The target is a LuxR C-terminal-related transcriptional regulator from Priestia, possibly a single domain of it: MDQTEKLLIGIENVLSIASELVDEVSRLKDVEEECRILKEKLFLKQFSKAEKEVFALALDGHSISEMQEILYKAKDTIKMQRRSILQKLNASSMSEAVQQFKNIS

The starting binder is a nanobody (VHH): EVQLVESGGGLVQAGGSLRLSCVASGIDIDDDLLAWYRQPPGNERDWVATIFGDNAAYADSVKGRFTVSRDNAKNTLYLQMNSLEPEDTATYYCWDATNAIWGQGTLVTVSS

Here is the predicted structure of the unmutated complex.
């Protein structure tokens, strides 16, 4: 085996290792995404269905007035559901509650 | 098994239209708050539109171009996308907020 063949074999080995590393990075990214989804599901599981709806609208930046229009609920009902969310999260504001969710990733 | 499955994505030229579908199985979505999100390549998931009963809300970037709707008899959520722009390129996800369930996503690519 001459010097040129040995060099080419070495280059092929490096490229093969690089390809394997790219594949492993892709797999790790898939695992990270699955983990994030599961953490979000566990976080939301502590809320009732109605509370999940209010929290989803808060994540998207809707005001209490917009939530009333979208959900067809009285202002006091929405405030009660927000209070329940805050108590479950031990949070002092909806902004803090939203931040806890965003910090999961 | 409970799942949401999006379809209708694909390649379209700027100015074109697509209609996305999200079919629910294993649950009834009649009384649920439903939404569309999108994730542009390399970016975070962005809210697009929300529907509850007859009420719909839209992100400013899609108002007037996109329409969310539902067909409860088919257990299906739709997104009609008109006047598509390259910036609309993303994977689109449906979301049942009431039950905290994501769909798998459908890729929309808008070429100039």
């Amino acid at each position: 085996m001459d010097q040129t063949e040995k060099l080419l074999i070495g280059i092929e080995n490096v490229l093969s290792i690089a390809s394997e590393l790219v594949d492993e990075v892709s797999r790790l990214k898939d695992v990270e995404e699955e983990c994030r989804i599961l953490k979000e599901k566990l976080f939301l599981k502590q809320f009732s269905k109605a509370e999940k709806e209010v929290f989803a609208l808060a994540l998207d930046g809707h005001s209490i007035s917009e939530m009333q229009e979208i959900l067809y609920k009285a202002k006091d009902t929405i405030k009660m559901q927000r209070r329940s969310i805050l108590q479950k999260l031990n949070a002092s504001s909806m902004s803090e509650a939203v931040q806890q969710f965003k910090n999961i990733s | 098994e409970v799942q949401l499955v999006e379809s209708g994505g694909g390649l379209v030229q700027a100015g074109g239209s697509l209609r996305l579908s999200c079919v629910a199985s294993g649950i009834d979505i009649d009384d649920d708050l439903l939404a569309w999100y999108r994730q542009p390549p390399g970016n975070e998931r962005d809210w697009v539109a929300t529907i509850f009963g007859d009420n719909a809300a839209y992100a400013d970037s899609v108002k007037g171009r996109f329409t969310v709707s539902r067909d409860n008899a088919k257990n299906t959520l739709y997104l009609q996308m008109n006047s598509l722009e390259p910036e609309d390129t993303a994977t689109y996800y449906c979301w049942d907020a009431t039950n905290a369930i994501w769909g798998q996503g459908t890729l929309v690519t808008v070429s100039s």

The site is mostly helical. It includes a charged stretch of the target from Glu33 to Glu53, the hydrophobic Leu44, Leu57, Ile70 and Leu71, and the loop residues His62 and Tyr72. The binder's CDR2 lies against target residues 69 to 72, CDR1 touches Glu53 and Leu57, and CDR3 reaches Leu44, Lys49, Lys52 and Glu53. Its framework meets Glu33, Asp60 and His62. Numbering is sequential along each chain, not an antibody scheme.

Every structure and outcome here comes from prediction, with nothing measured at the bench. Each round modifies the best design so far, called the template, and is compared with it.

## Round 1: positions 55 and 98

The binder takes Asn55→Gln in CDR2 and Thr98→Trp in CDR3, and ranks far worse. In the template, Asn55 hydrogen-bonds to the target's Tyr72 and the backbone of Glu69 and Ile70, while Thr98 lies against Lys49 and hydrogen-bonds to Glu53. Larger side chains could upset either arrangement, but the variant has no reliable pose and the two effects cannot be separated.

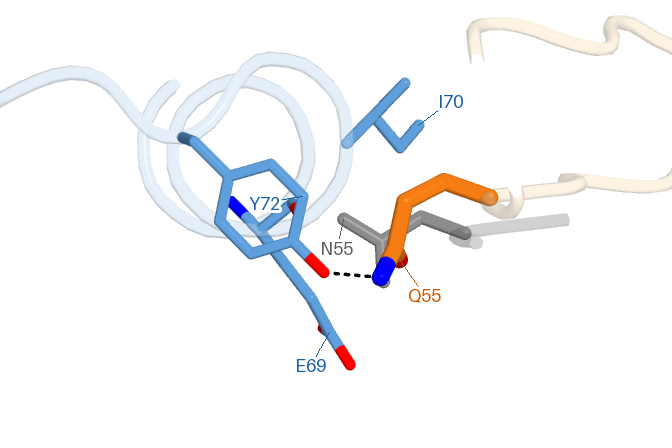
Asn55→Gln beside target Glu69, Ile70 and Tyr72, with the old side chain gray, the new one orange and the target's residues blue. Throughout, dashed lines are the polar contacts of just the one model drawn; some don't hold up in repeat predictions, and the text doesn't count them.

## Round 2: positions 52 and 97

With Phe52→Asn in CDR2 and Ala97→Arg in CDR3, predicted binding is much weaker. Phe52 normally covers the target's Ile70 and Leu71, and Ala97 just grazes Lys52 and Ala56. Losing the ring could be costly, as could putting a long cation near a lysine. No trustworthy complex emerges to tell us which.

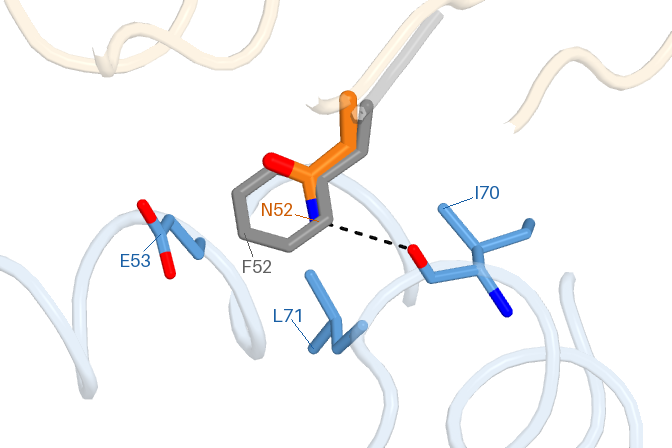
Phe52→Asn with target Glu53, Ile70 and Leu71.

## Round 3: position 33

Leu33→Val in CDR1 scores far below the template. The leucine rests on the target's Glu53 and Leu57, and the variant cannot be placed with confidence. Valine is just as apolar in character but shorter and branched nearer the backbone, so reach is probably what it lacks.

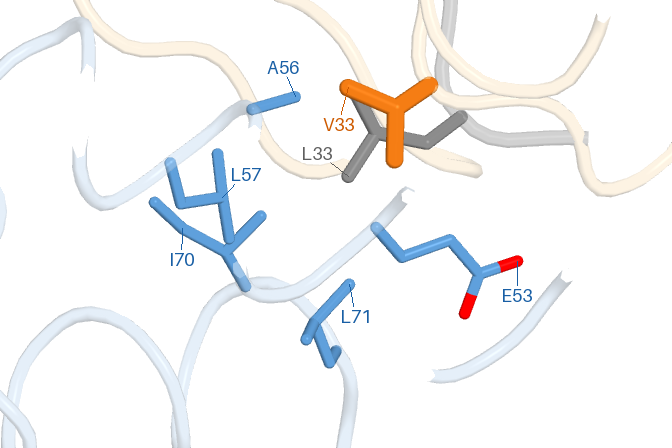
Leu33→Val with target Glu53, Ala56, Leu57, Ile70 and Leu71.

## Round 4: position 52

Phe52→Leu is computed to be strongly unfavorable. The template's ring sits on target Ile70 and Leu71, whereas the leucine variant finds no convincing pose. Hydrophobicity alone seems insufficient here, and the flat face of a ring may be what fits.

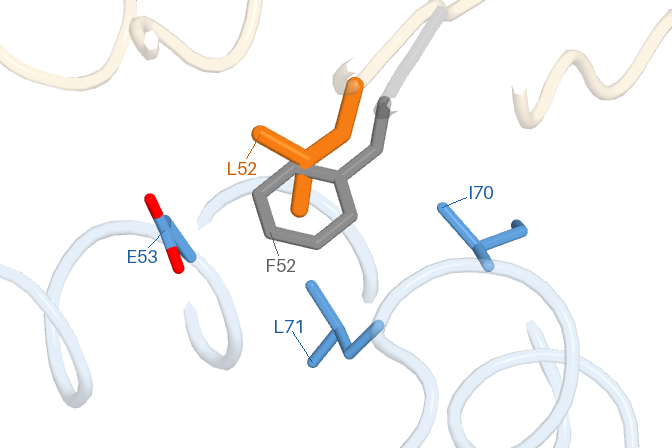
Phe52→Leu with target Glu53, Ile70 and Leu71.

## Round 5: position 55

Asn55→Tyr ranks worse. Tyrosine still touches the target's Ile70, but gives up the Tyr72 contact and all of the asparagine's hydrogen bonds. Binder Thr50 gains a hydrogen bond to target Asp60, apparently too little to compensate. A compact polar group seems better suited to the exposed backbone here.

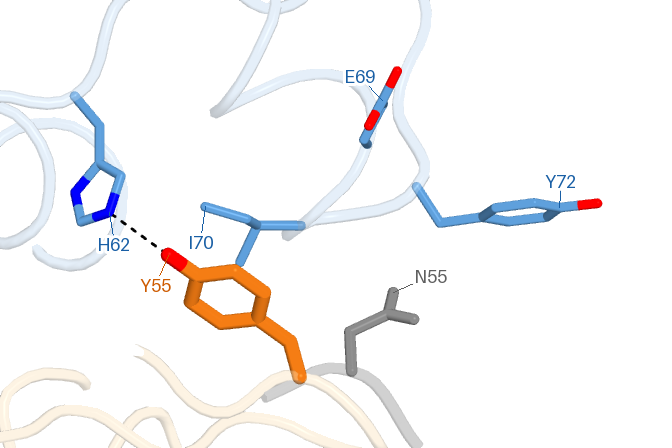
Asn55→Tyr with target His62, Glu69, Ile70 and Tyr72.

## Round 6: positions 50 and 55

A variant with Thr50→Ile and Asn55→Asp, both in CDR2, is expected to be a much weaker binder. Its pose is uncertain. Thr50 only brushes the target's Leu57 and Asp60, and isoleucine adds bulk there. Aspartate cannot donate hydrogen bonds as Asn55 does, and brings negative charge toward target Glu69. Either replacement could be responsible.

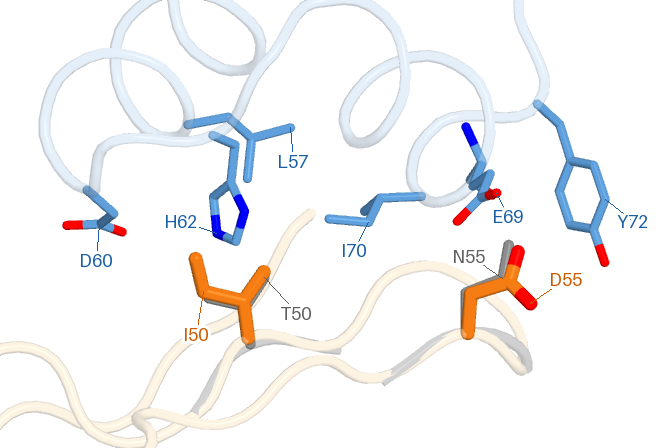
Asn55→Asp and Thr50→Ile, laid onto the template's pose, with target Leu57, Asp60, His62, Glu69, Ile70 and Tyr72.

## Round 7: position 55

Predicted binding is weaker with Asn55→Ser. Serine keeps the hydrogen bonds to the target's Glu69 backbone and Tyr72, and still touches Ile70. It loses the bond to the Ile70 backbone and the packing against Tyr72, plausibly because it is too short to do everything the amide does.

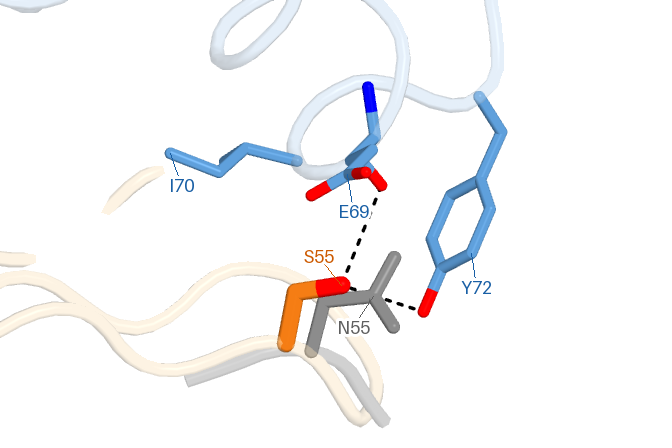
Asn55→Ser with target Glu69, Ile70 and Tyr72.

## Round 8: position 50

Thr50→Val scores about level with the template. Trading the hydroxyl for a methyl turns a glancing contact with target Leu57 into proper packing, while binder Asn99 loses its hydrogen bond to target Lys49. The two may offset each other, and the template keeps Thr50.

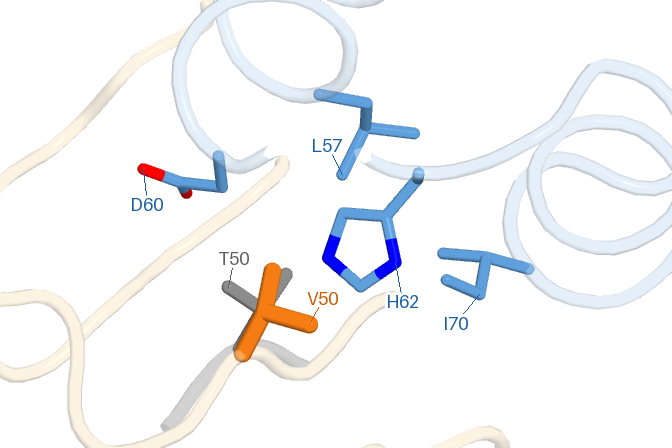
Thr50→Val with target Leu57, Asp60, His62 and Ile70.

## Round 9: position 55

The replacement Asn55→Leu ranks far worse. Leucine is close to asparagine in shape but cannot make its hydrogen bonds to the target's Glu69, Ile70 and Tyr72, which argues that the polar groups matter. No dependable pose is found, and the contacts do not explain why leucine costs more than tyrosine.

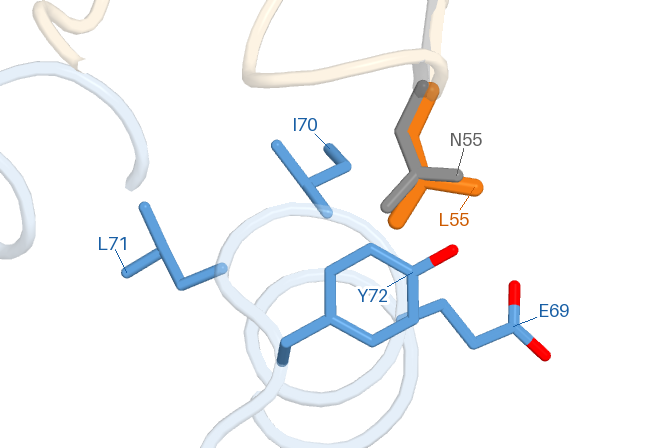
Asn55→Leu, laid onto the template's pose, with target Glu69, Ile70, Leu71 and Tyr72.

## Round 10: positions 52 and 55

Together, Phe52→His and Asn55→Ser rank better, and the pair becomes the new template. Histidine preserves the ring's packing on target Ile70 and Leu71, extends it to Tyr72, and adds a hydrogen bond to the Ile70 backbone. Ser55 touches Ile70 and makes a backbone hydrogen bond with Tyr72.

Since serine alone is unfavorable in round 7, histidine appears to supply the gain, perhaps by taking over the bond to Ile70 that Asn55 provided. Histidine is not tested alongside Asn55, so it may depend on the serine.

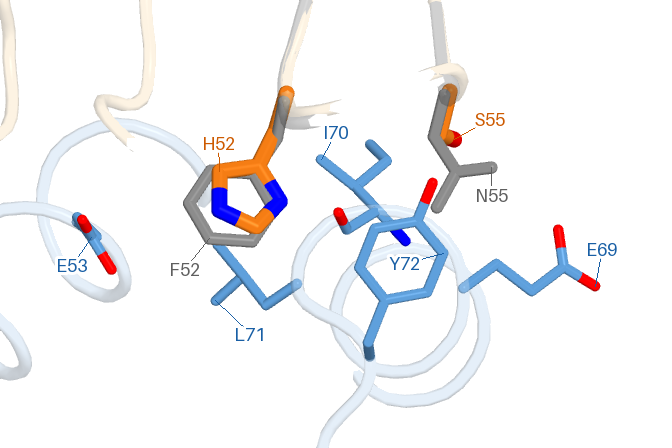
Asn55→Ser and Phe52→His with target Glu53, Glu69, Ile70, Leu71 and Tyr72.

## Round 11: positions 52 and 54

Combining His52→Asn with Asp54→Asn in CDR2 is computed to be very unfavorable. In the template, His52 lies across target residues 70 to 72 and Asp54 makes a backbone hydrogen bond with Tyr72. The variant has no credible pose. Asparagine can hydrogen-bond like histidine but lacks its ring, though the lost charge at 54 could also matter.

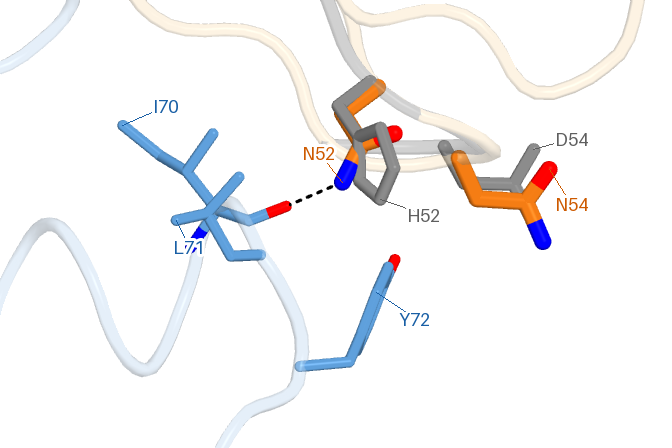
His52→Asn and Asp54→Asn with target Ile70, Leu71 and Tyr72.

## Round 12: position 98

With Thr98→Ile, the design scores far below the template. Isoleucine still lies against the target's Lys49 and Glu53 and gains a backbone hydrogen bond with Lys52, but has no hydroxyl for Glu53.

Other binder residues shift too. His52 bonds to Glu53 and stops packing on Ile70, Asn99 lets go of Lys49, and Ala100 moves from Lys52 to Lys41. The threonine hydroxyl may therefore help hold the whole interface in register.

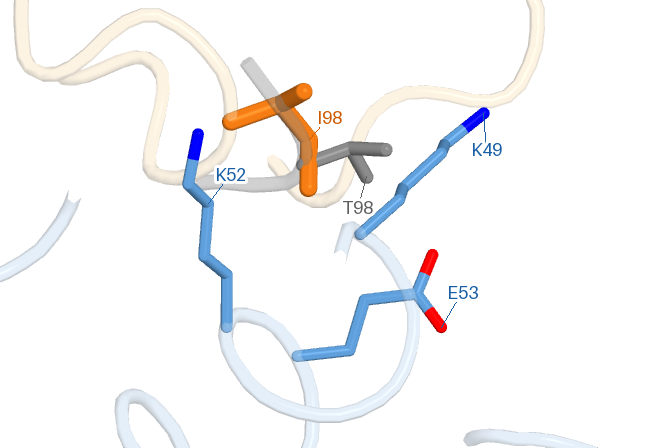
Thr98→Ile with target Lys49, Lys52 and Glu53.

## Round 13: position 57

Ala57→Leu in the binder's CDR2 gives stronger predicted binding and is carried forward. Alanine hardly reaches the target's His62 and Ile70, while leucine packs against both, probably filling spare room at the edge of the hydrophobic patch. Meanwhile, binder Trp95 trades contact with target Ala56 for Leu44.

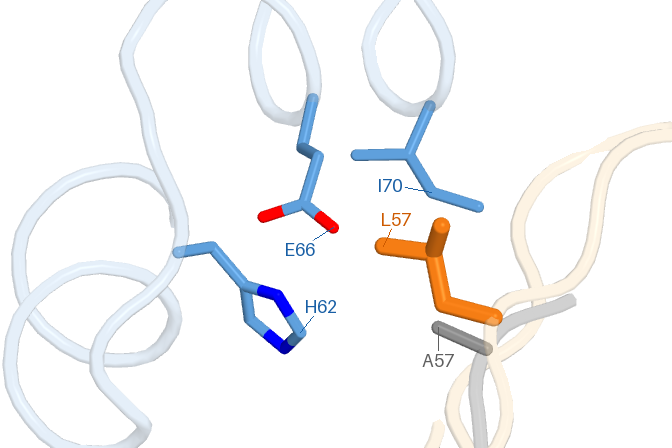
Ala57→Leu with target His62, Glu66 and Ile70.

## Round 14: position 95

Trp95→Tyr in CDR3 scores above the template and joins it. Tryptophan packs against target Leu44, whereas tyrosine makes only a glancing contact, so the contacts do not account for the gain. The smaller ring might let the rest of the binder settle more easily, but that is conjecture.

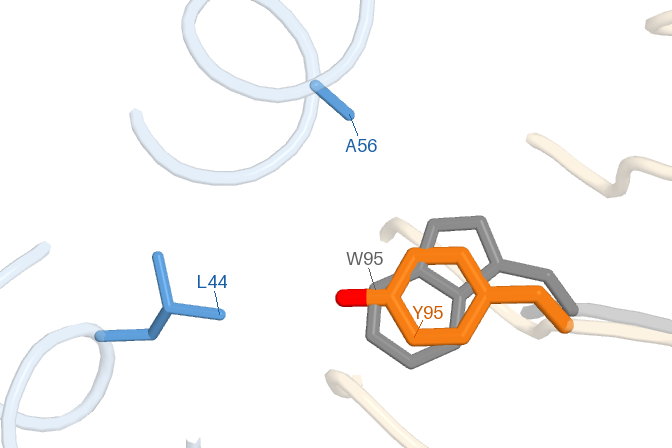
Trp95→Tyr with target Leu44 and Ala56.

## Round 15: position 52

His52→Glu is expected to make a far weaker binder, so histidine stays. The variant's placement is unreliable. Glutamate has no ring to lay on target Ile70, Leu71 and Tyr72, and cannot donate a hydrogen bond to the Ile70 backbone. Its charge may also be unwelcome near target Glu53.

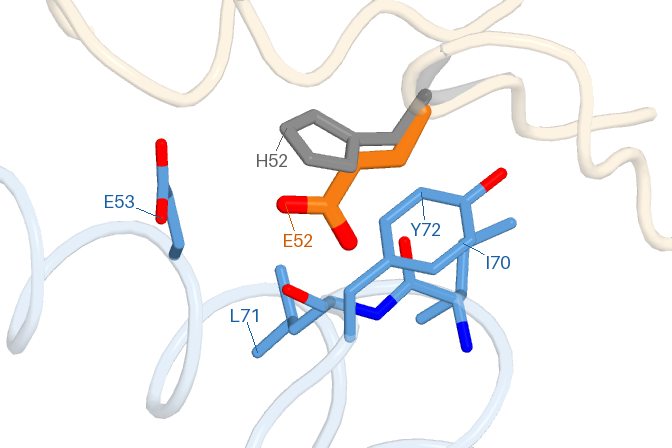
His52→Glu, laid onto the template's pose, with target Glu53, Ile70, Leu71 and Tyr72.

## Round 16: position 52

His52→Val ranks worse and is not kept. Of the histidine's contacts, only the packing on target Ile70 survives. Binder Leu33 also loses target Leu71, and Asp54 and Ser55 lose their backbone hydrogen bonds with Tyr72. The ring thus seems to support its neighbors' contacts as well as making its own.

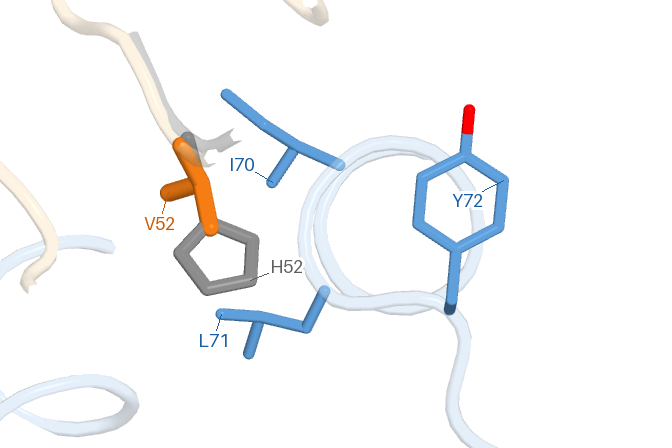
His52→Val with target Ile70, Leu71 and Tyr72.

## The resulting design

The best design is the template from round 14, carrying Phe52→His, Asn55→Ser, Ala57→Leu and Trp95→Tyr. It ranks far better than the start, and its interface is predicted with confidence.

Its sequence is: EVQLVESGGGLVQAGGSLRLSCVASGIDIDDDLLAWYRQPPGNERDWVATIHGDSALYADSVKGRFTVSRDNAKNTLYLQMNSLEPEDTATYYCYDATNAIWGQGTLVTVSS

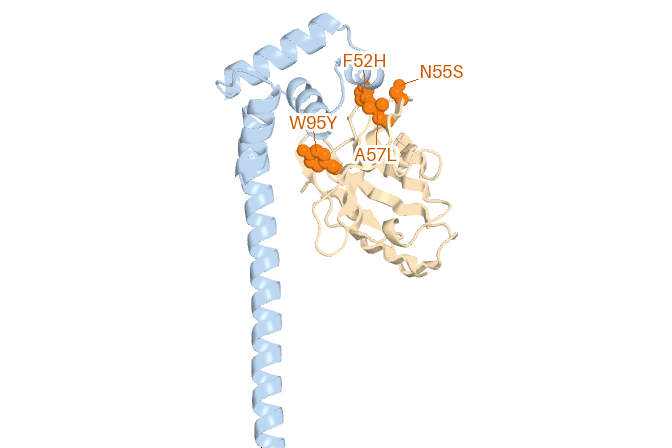
The whole final complex, with the target pale blue, the binder pale orange and the side chains that differ from the start as orange spheres.

## What this target wants

The predictions favor a CDR2 fitted closely to the target's Ile70, Leu71 and Tyr72. Binder position 52 wants a flat ring, best of those tried a histidine that also bonds to the backbone. Position 55 wants a small, neutral hydrogen-bonding residue: asparagine beside Phe52, or serine paired with His52. Leucine at binder position 57 adds packing on target His62 and Ile70.

Elsewhere, they favor the reach of leucine at binder position 33, threonine at 98 for its bond to target Glu53, and tyrosine over tryptophan at 95. Position 50 accepts threonine or valine. The framework contacts remain untested: Tyr37 and Trp47 against target Asp60, Trp47 against His62, and Arg45 in a salt bridge with Glu33 despite the like charge of nearby target Arg36.

The replacements computed to be unfavorable, and so worth avoiding, include aliphatic or acidic side chains at 52, bulky or apolar ones at 55, a shorter one at 33, and an apolar one in place of the threonine at 98.